A two-helix minibinder for a halobacterial response regulatory domain

A tyrosine stands out from a helix of the target, a response regulatory domain-containing protein from Halobacteria. The site runs from this ring past a lysine and two isoleucines to the neighbouring loops. All structures and binding effects here come from a model, and none was measured.

Target sequence: MSILYVSKSAVIADDDETIRSILQYKLSNAGYDLTVCHDGEECRQALDGGVTPDVVVLDVMMPRMKGTQVLRTIRRGELAVDPDVPVVMLTSRGQEADVLEGLDSGADEYLTKPFSPNELLARIDRLVGR

Starting binder: SHEELRRLKVQYAALVATMASLSHQYDRTAAEKRPDHKRLAKLAGQRATTAEKMDDVGDQIIAVLEEINQ

Here is the predicted structure of the unmutated complex.
């Protein structure tokens, strides 16, 4: 029996080393090919440089370029990545108003810290599996 | 606290090492000419238990990080 296989891929951007490690482990074990970015500018460069993920996970507050700025750049079609790529935003308590006021209407999911890695994975799987 | 975070990170790193060892053992066993399926089932169970512990510790780490950052 032959199964048509299309690999799952994700870009993760978070400036916290420990969060990156936990998410990298969880998503890799779920079968995702990962690009892990340390801040928003690294993420923007990857998405413009030929990385074409099935989902992007963005922390809101990152050095050099905020996650909301990366999201806006994606949705405007300014990068090589598909402007409709699914995006999950990771927010902290107190950031919801800033995200909602800005261009947050373009994200597919918002997940408030503290979050469960299992919950994040489930949301990612749903977005990728549509 | 920062001390609790340090303790949790050590615990998480140890679980990562355990998972890597179990996965290596699983892969070696699965690659045998005649794989021992009882051993594969036992290793799979150990990996599942370890993954559950990693999920629990990971949840705690994320919660503690958010508390520190408030």
């Amino acid at each position: 029996m032959s199964i048509l296989y299309v690999s799952k891929s994700a870009v993760i951007a978070d400036d916290d080393e420990t969060i990156r490690s936990i998410l990298q482990y969880k998503l890799s074990n779920a079968g995702y090919d990962l690009t892990v970015c340390h801040d928003g500018e690294e993420c923007r460069q990857a998405l413009d440089g030929g990385v074409t993920p099935d989902v992007v996970v963005l922390d809101v507050m990152m050095p050099r370029m905020k996650g909301t700025q990366v999201l806006r750049t994606i949705r405007r079609g300014e990068l090589a990545v598909d402007p409709d790529v699914p995006v999950v935003m990771l927010t902290s308590r107190g950031q919801e108003a800033d995200v909602l006021e800005g261009l947050d209407s373009g994200a597919d999911e918002y997940l408030t810290k503290p979050f469960s890695p299992n919950e994040l994975l489930a949301r990612i799987d749903r977005l990728v599996g549509r | 606290s920062h001390e609790e975070l340090r303790r949790l990170k050590v615990q998480y790193a140890a679980l990562v090492a355990t998972m890597a060892s179990l996965s290596h053992q699983y892969d070696r066993t699965a690659a045998e000419k005649r794989p021992d399926h009882k051993r594969l089932a036992k290793l799979a169970g150990q990996r599942a238990t370890t993954a559950e512990k990693m999920d629990d510790v990971g949840d705690q780490i994320i919660a503690v990080l958010e508390e520190i950052n408030q």

At the start, binder helix 1 lies against target Thr18, Ile22 and Tyr25. Helix 2 covers the same target helix and extends to the loops carrying Ser92 and Pro114. Each variant is made from, and compared with, the best design so far, called the reference. Edits always name binder residues.

Problem. What does S23Q, a longer polar side chain on helix 1, do?

Solution. Predicted affinity increases, and the edit is kept. Neither serine nor glutamine touches the target consistently, so the contacts do not explain the gain.

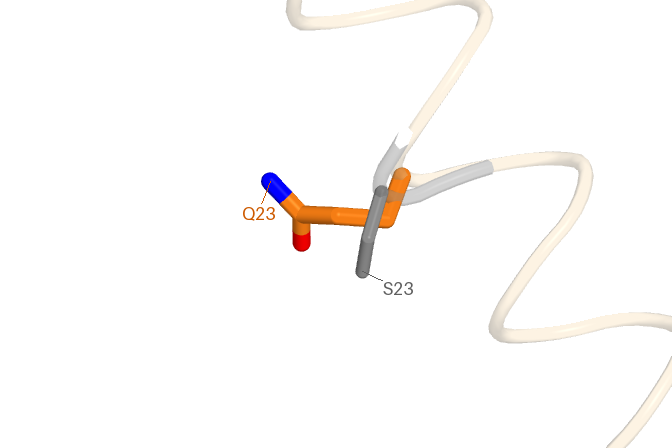
S23Q, with the old side chain gray and the new one orange; target residues, blue elsewhere, are too distant to draw. In every panel, a dashed line is a polar contact in that particular model; the text follows the consensus of the predictions, so the two can differ.

Problem. How does D55Y, on helix 2, fare?

Solution. The variant is far less likely to bind, by the model, and is dropped. Binder Asp55 forms a salt bridge with target Lys26 and a hydrogen bond to Asn118. With tyrosine, no reliable binding arrangement emerges, probably reflecting lost charge and added bulk.

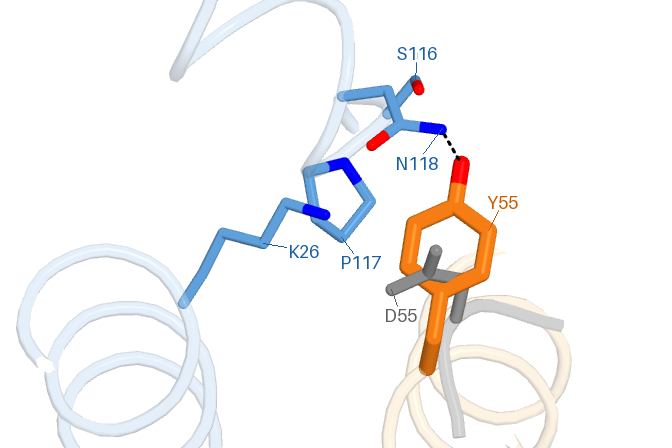
D55Y beside target Lys26, Ser116, Pro117 and Asn118.

Problem. G58A adds a methyl group to helix 2. What follows?

Solution. The variant is predicted to bind much more tightly and becomes the reference. Glycine only grazes target Ile22, whereas alanine rests against it, although binder Ile62 loses its own contact there. The methyl probably fills a small hydrophobic gap and may also steady the helix.

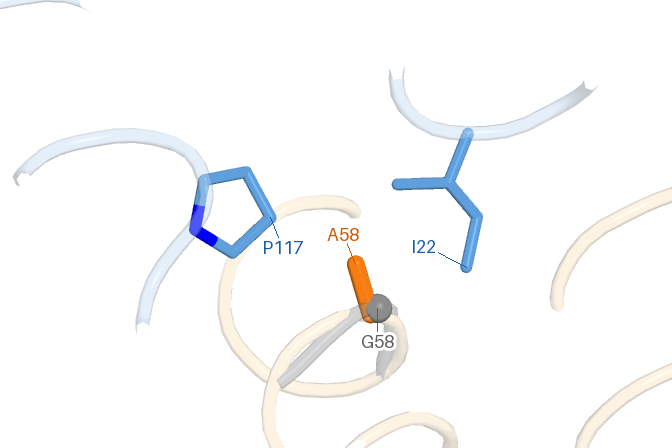
G58A with target Ile22 and Pro117.

Problem. What happens when A58L enlarges that side chain again?

Solution. Predicted affinity decreases sharply, so Ala58 stays. Alanine fits against target Ile22, but the leucine variant cannot be placed with confidence. The space seems to hold little more than a methyl.

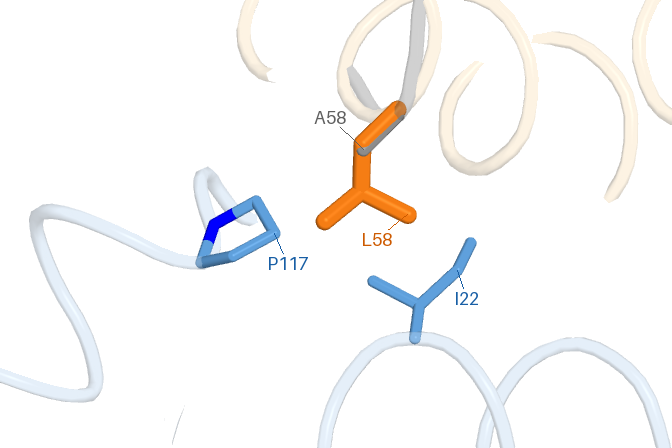
A58L laid onto the earlier design's pose, with target Ile22 and Pro117.

Problem. Does I62W, a turn further along helix 2, help or hurt?

Solution. It is expected to hurt badly and is discarded. Binder Ile62 nestles among target Ile19, Pro114, Phe115 and Pro117. Tryptophan leaves the model without a convincing complex, suggesting that its rings overfill this hydrophobic pocket.

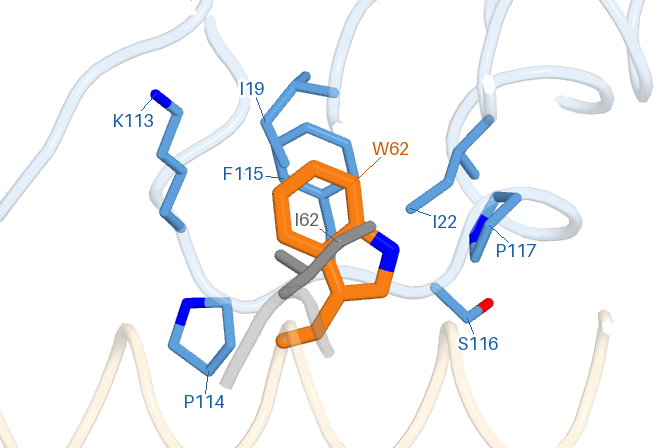
I62W amid target Ile19, Ile22 and Lys113 through Pro117.

Problem. Y12L makes an aromatic position on helix 1 aliphatic. What is the effect?

Solution. The edit is predicted to destabilize the complex greatly, and Tyr12 stays. Tyrosine leans on target Ile22, while leucine merely brushes Ile22 and Tyr25. Helix 2 gains contacts with target Tyr25 but loses others with Ser116 and Ile19, so the binder may shift without a broad ring here.

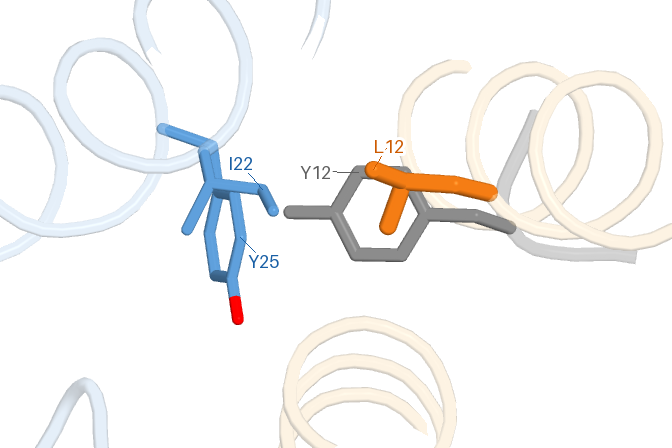
Y12L near target Ile22 and Tyr25.

Problem. How does histidine serve on helix 2, in D55H?

Solution. By the model, binding becomes far less likely, and the edit is rejected. Aspartate's links to target Lys26 and Asn118 give way to an uncertain placement of the binder. Histidine can form hydrogen bonds but presumably cannot replace the negative charge.

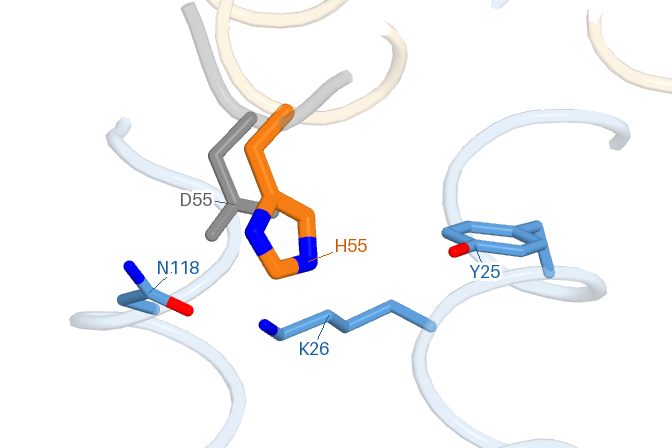
D55H with target Tyr25, Lys26 and Asn118.

Problem. What does D55Y do now that the reference carries Ala58?

Solution. It is again expected to hurt severely, and Asp55 remains. The aspartate's bonds to target Lys26 and Asn118 go, and no dependable pose is found. Better packing nearby apparently cannot compensate.

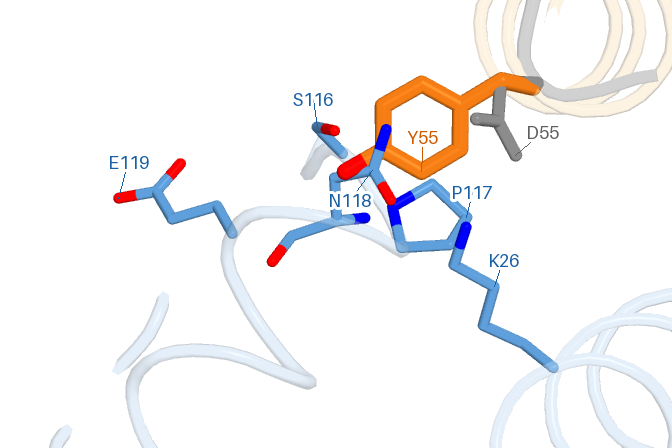
D55Y laid onto the earlier design's pose, with target Lys26 and Ser116 through Glu119.

Problem. I62V trims one carbon from a helix 2 side chain. Does it matter?

Solution. The variant is predicted to bind much more weakly and is set aside. Valine still meets target Ile19, Pro114 and Phe115 but no longer reaches Pro117, probably leaving the pocket underfilled.

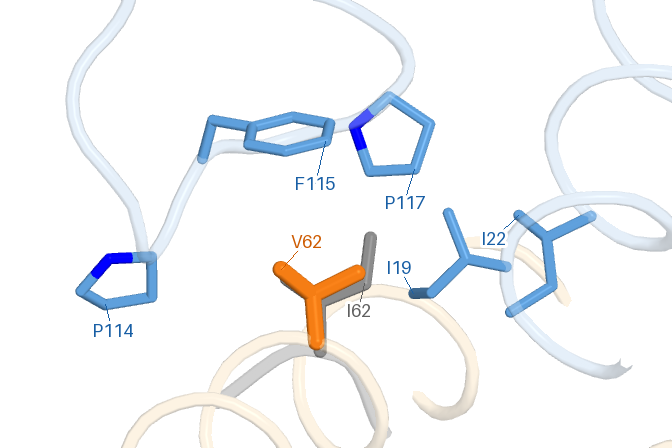
I62V among target Ile19, Ile22, Pro114, Phe115 and Pro117.

Problem. What comes of L65A, near the end of helix 2?

Solution. Predicted affinity decreases, so Leu65 is retained. Leucine covers target Asp16, Thr18 and Ile19, whereas alanine makes no lasting contact and likely leaves that patch exposed.

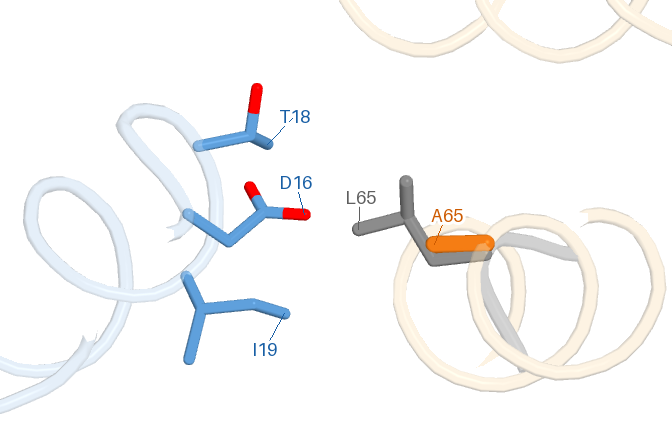
L65A opposite target Asp16, Thr18 and Ile19.

Problem. Y12W/D59P changes both helices at once. How does the pair do?

Solution. It is predicted to stabilize the complex, and both edits are carried forward. Binder Trp12 keeps tyrosine's contact with target Ile22, spreads onto Ser21 and Tyr25, and hydrogen-bonds to Ser21. Binder Pro59 sits against target Pro117, where aspartate met Ser116.

Elsewhere, binder Ala58 and Glu66 gain packing with target Pro117 and Ser92, respectively, while hydrogen bonds to target Thr18 and Asn118 disappear. Broader nonpolar contact may outweigh those losses and proline's usual cost in a helix, but neither edit can be credited alone.

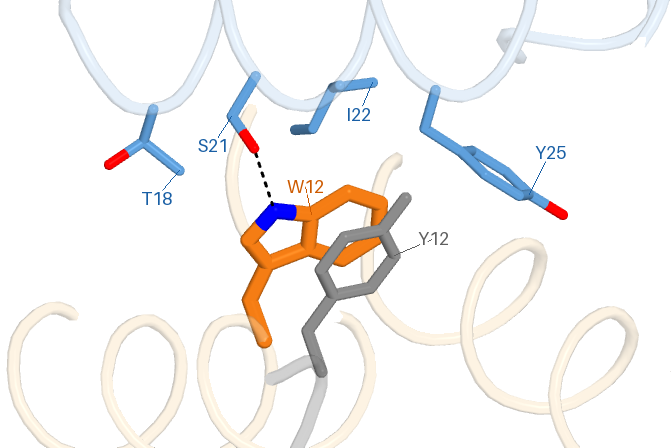
Y12W with target Thr18, Ser21, Ile22 and Tyr25.

Problem. D55R reverses a charge on helix 2. What is the result?

Solution. Weaker binding is predicted, and the reference stands. The salt bridge to target Lys26 vanishes, and arginine only skims Asn118. Binder Lys9 gains a salt bridge to target Asp16 and binder Trp12 reaches target Thr18, but these apparently do not offset a positive charge near Lys26.

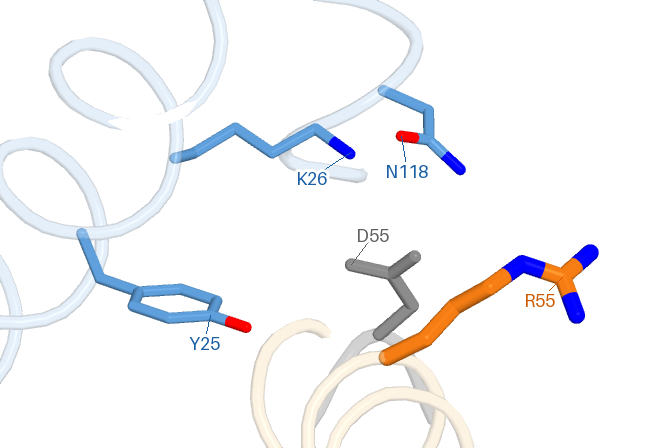
D55R beside target Tyr25, Lys26 and Asn118.

Problem. What does M19F, on helix 1, bring?

Solution. Predicted affinity increases greatly, making this the reference. Methionine by now hardly reaches target Tyr25, while phenylalanine lies against both Tyr25 and Asn29. Binder Ala51 and Asp55 also close in on that tyrosine, so the rigid ring probably helps enclose it.

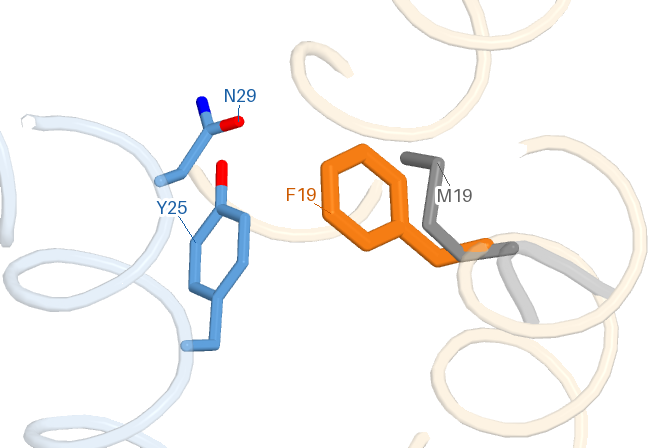
M19F with target Tyr25 and Asn29.

Problem. D55N/E66W replaces two acids on helix 2. How does it compare?

Solution. The pair is predicted to destabilize the complex strongly, and neither edit is kept. Binder Asn55 hydrogen-bonds to target Tyr25 and Lys26 but lacks aspartate's salt bridge and its packing against the ring. Binder Trp66 adds target Arg93 and Pro114 to glutamate's contacts but loses the hydrogen bond to Ser92. Lost charge at position 55 would fit the earlier variants, though the two effects cannot be separated.

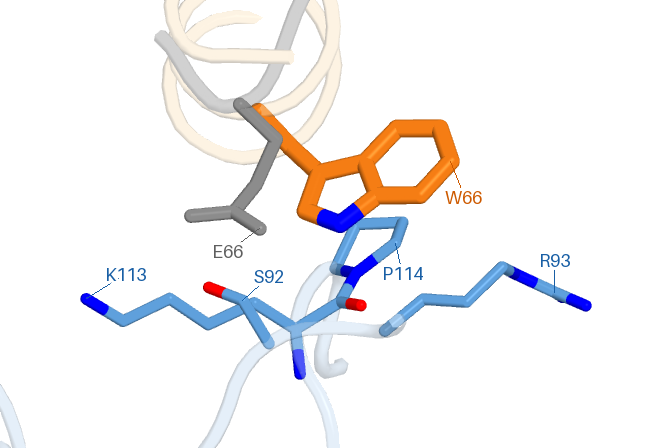
E66W with target Ser92, Arg93, Lys113 and Pro114.

Problem. How does I62V fare in the present reference?

Solution. This variant is predicted to bind more weakly and is dropped. Binder Ile62 now touches target Ile19, Ile22, Lys113, Pro114 and Phe115, and valine keeps all but Ile22. Binder Asp55 also loses its packing against target Tyr25. Despite new contacts with target Pro117 and Arg93 elsewhere, valine again seems too short.

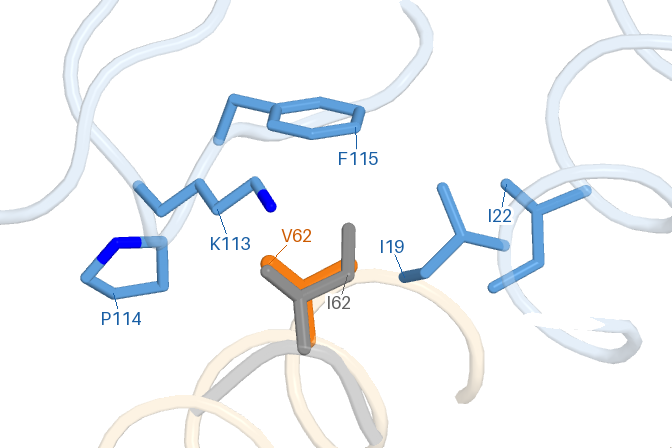
I62V with target Ile19, Ile22 and Lys113 through Phe115.

Problem. What about I62Y at the same position?

Solution. The model makes binding far less likely, so Ile62 stays. Tyrosine touches the same target residues as isoleucine, while binder Asp55 loses packing against target Tyr25. The contacts hardly explain so large a drop; a flat ring with a polar tip may suit the pocket poorly.

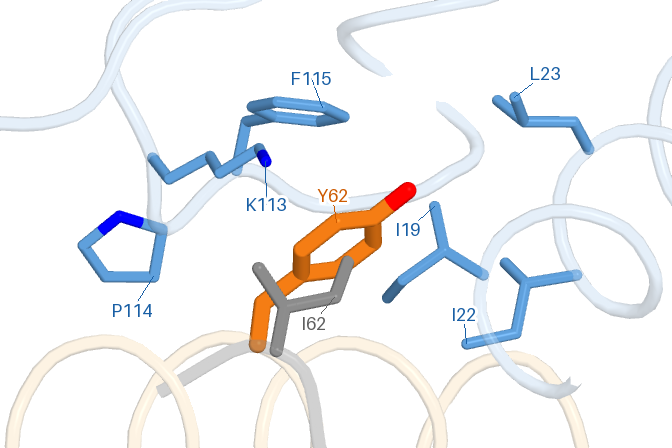
I62Y with target Ile19, Ile22, Leu23 and Lys113 through Phe115.

Problem. F19Q puts an amide on helix 1. What changes?

Solution. Predicted affinity decreases steeply, and Phe19 is retained. Glutamine gives up the ring's contact with target Asn29 and scarcely meets Tyr25. Hydrogen bonds from binder Arg47 and the Ala51 backbone to those residues also go. Gains at target Pro117 and Arg93 seem unable to replace the aromatic packing.

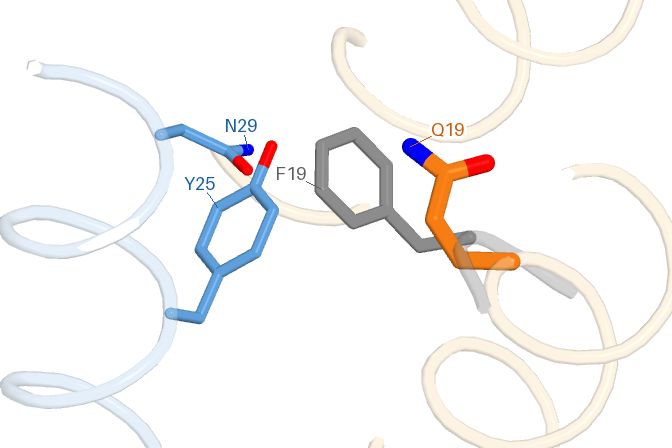
F19Q near target Tyr25 and Asn29.

Problem. What does E66D, a shorter acid on helix 2, do?

Solution. Predicted affinity is essentially unchanged, and the reference keeps Glu66. Aspartate still lies against target Ser92 and Lys113 without the hydrogen bond to Ser92, suggesting that this bond contributes little.

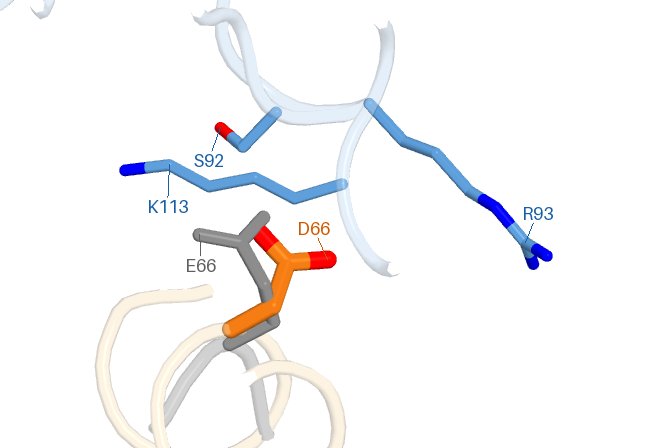
E66D beside target Ser92, Arg93 and Lys113.

The best design overall carries Y12W/M19F/S23Q/G58A/D59P. Its interface is modelled with confidence, and it is predicted to bind far more tightly than the starting binder.

Final binder: SHEELRRLKVQWAALVATFASLQHQYDRTAAEKRPDHKRLAKLAGQRATTAEKMDDVAPQIIAVLEEINQ

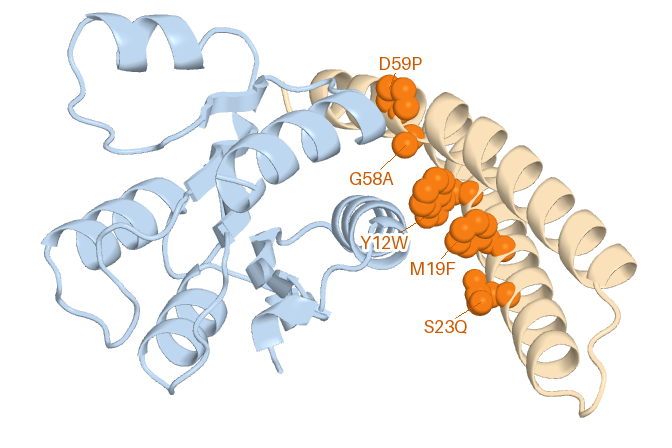
The final complex, with the target pale blue, the binder pale orange and side chains that differ from the start as orange spheres.

The predictions favor a binder that surrounds target Tyr25 and Ile22. On helix 1 this means aromatic rings: Phe19 against target Tyr25 and Asn29, and a ring at position 12, where tryptophan is favored in combination with Pro59. Glutamine at 19 and leucine at 12 are best avoided.

On helix 2, the predictions favor matched charge and size: Asp55 opposite target Lys26, a small Ala58 over target Ile22, Ile62 in the pocket by target Ile19 and Phe115, and Leu65 covering its edge. Position 66 accepts either acid. They disfavor aromatic or positive residues at 55, glycine or leucine at 58, valine or large rings at 62, and shortening 65 to alanine.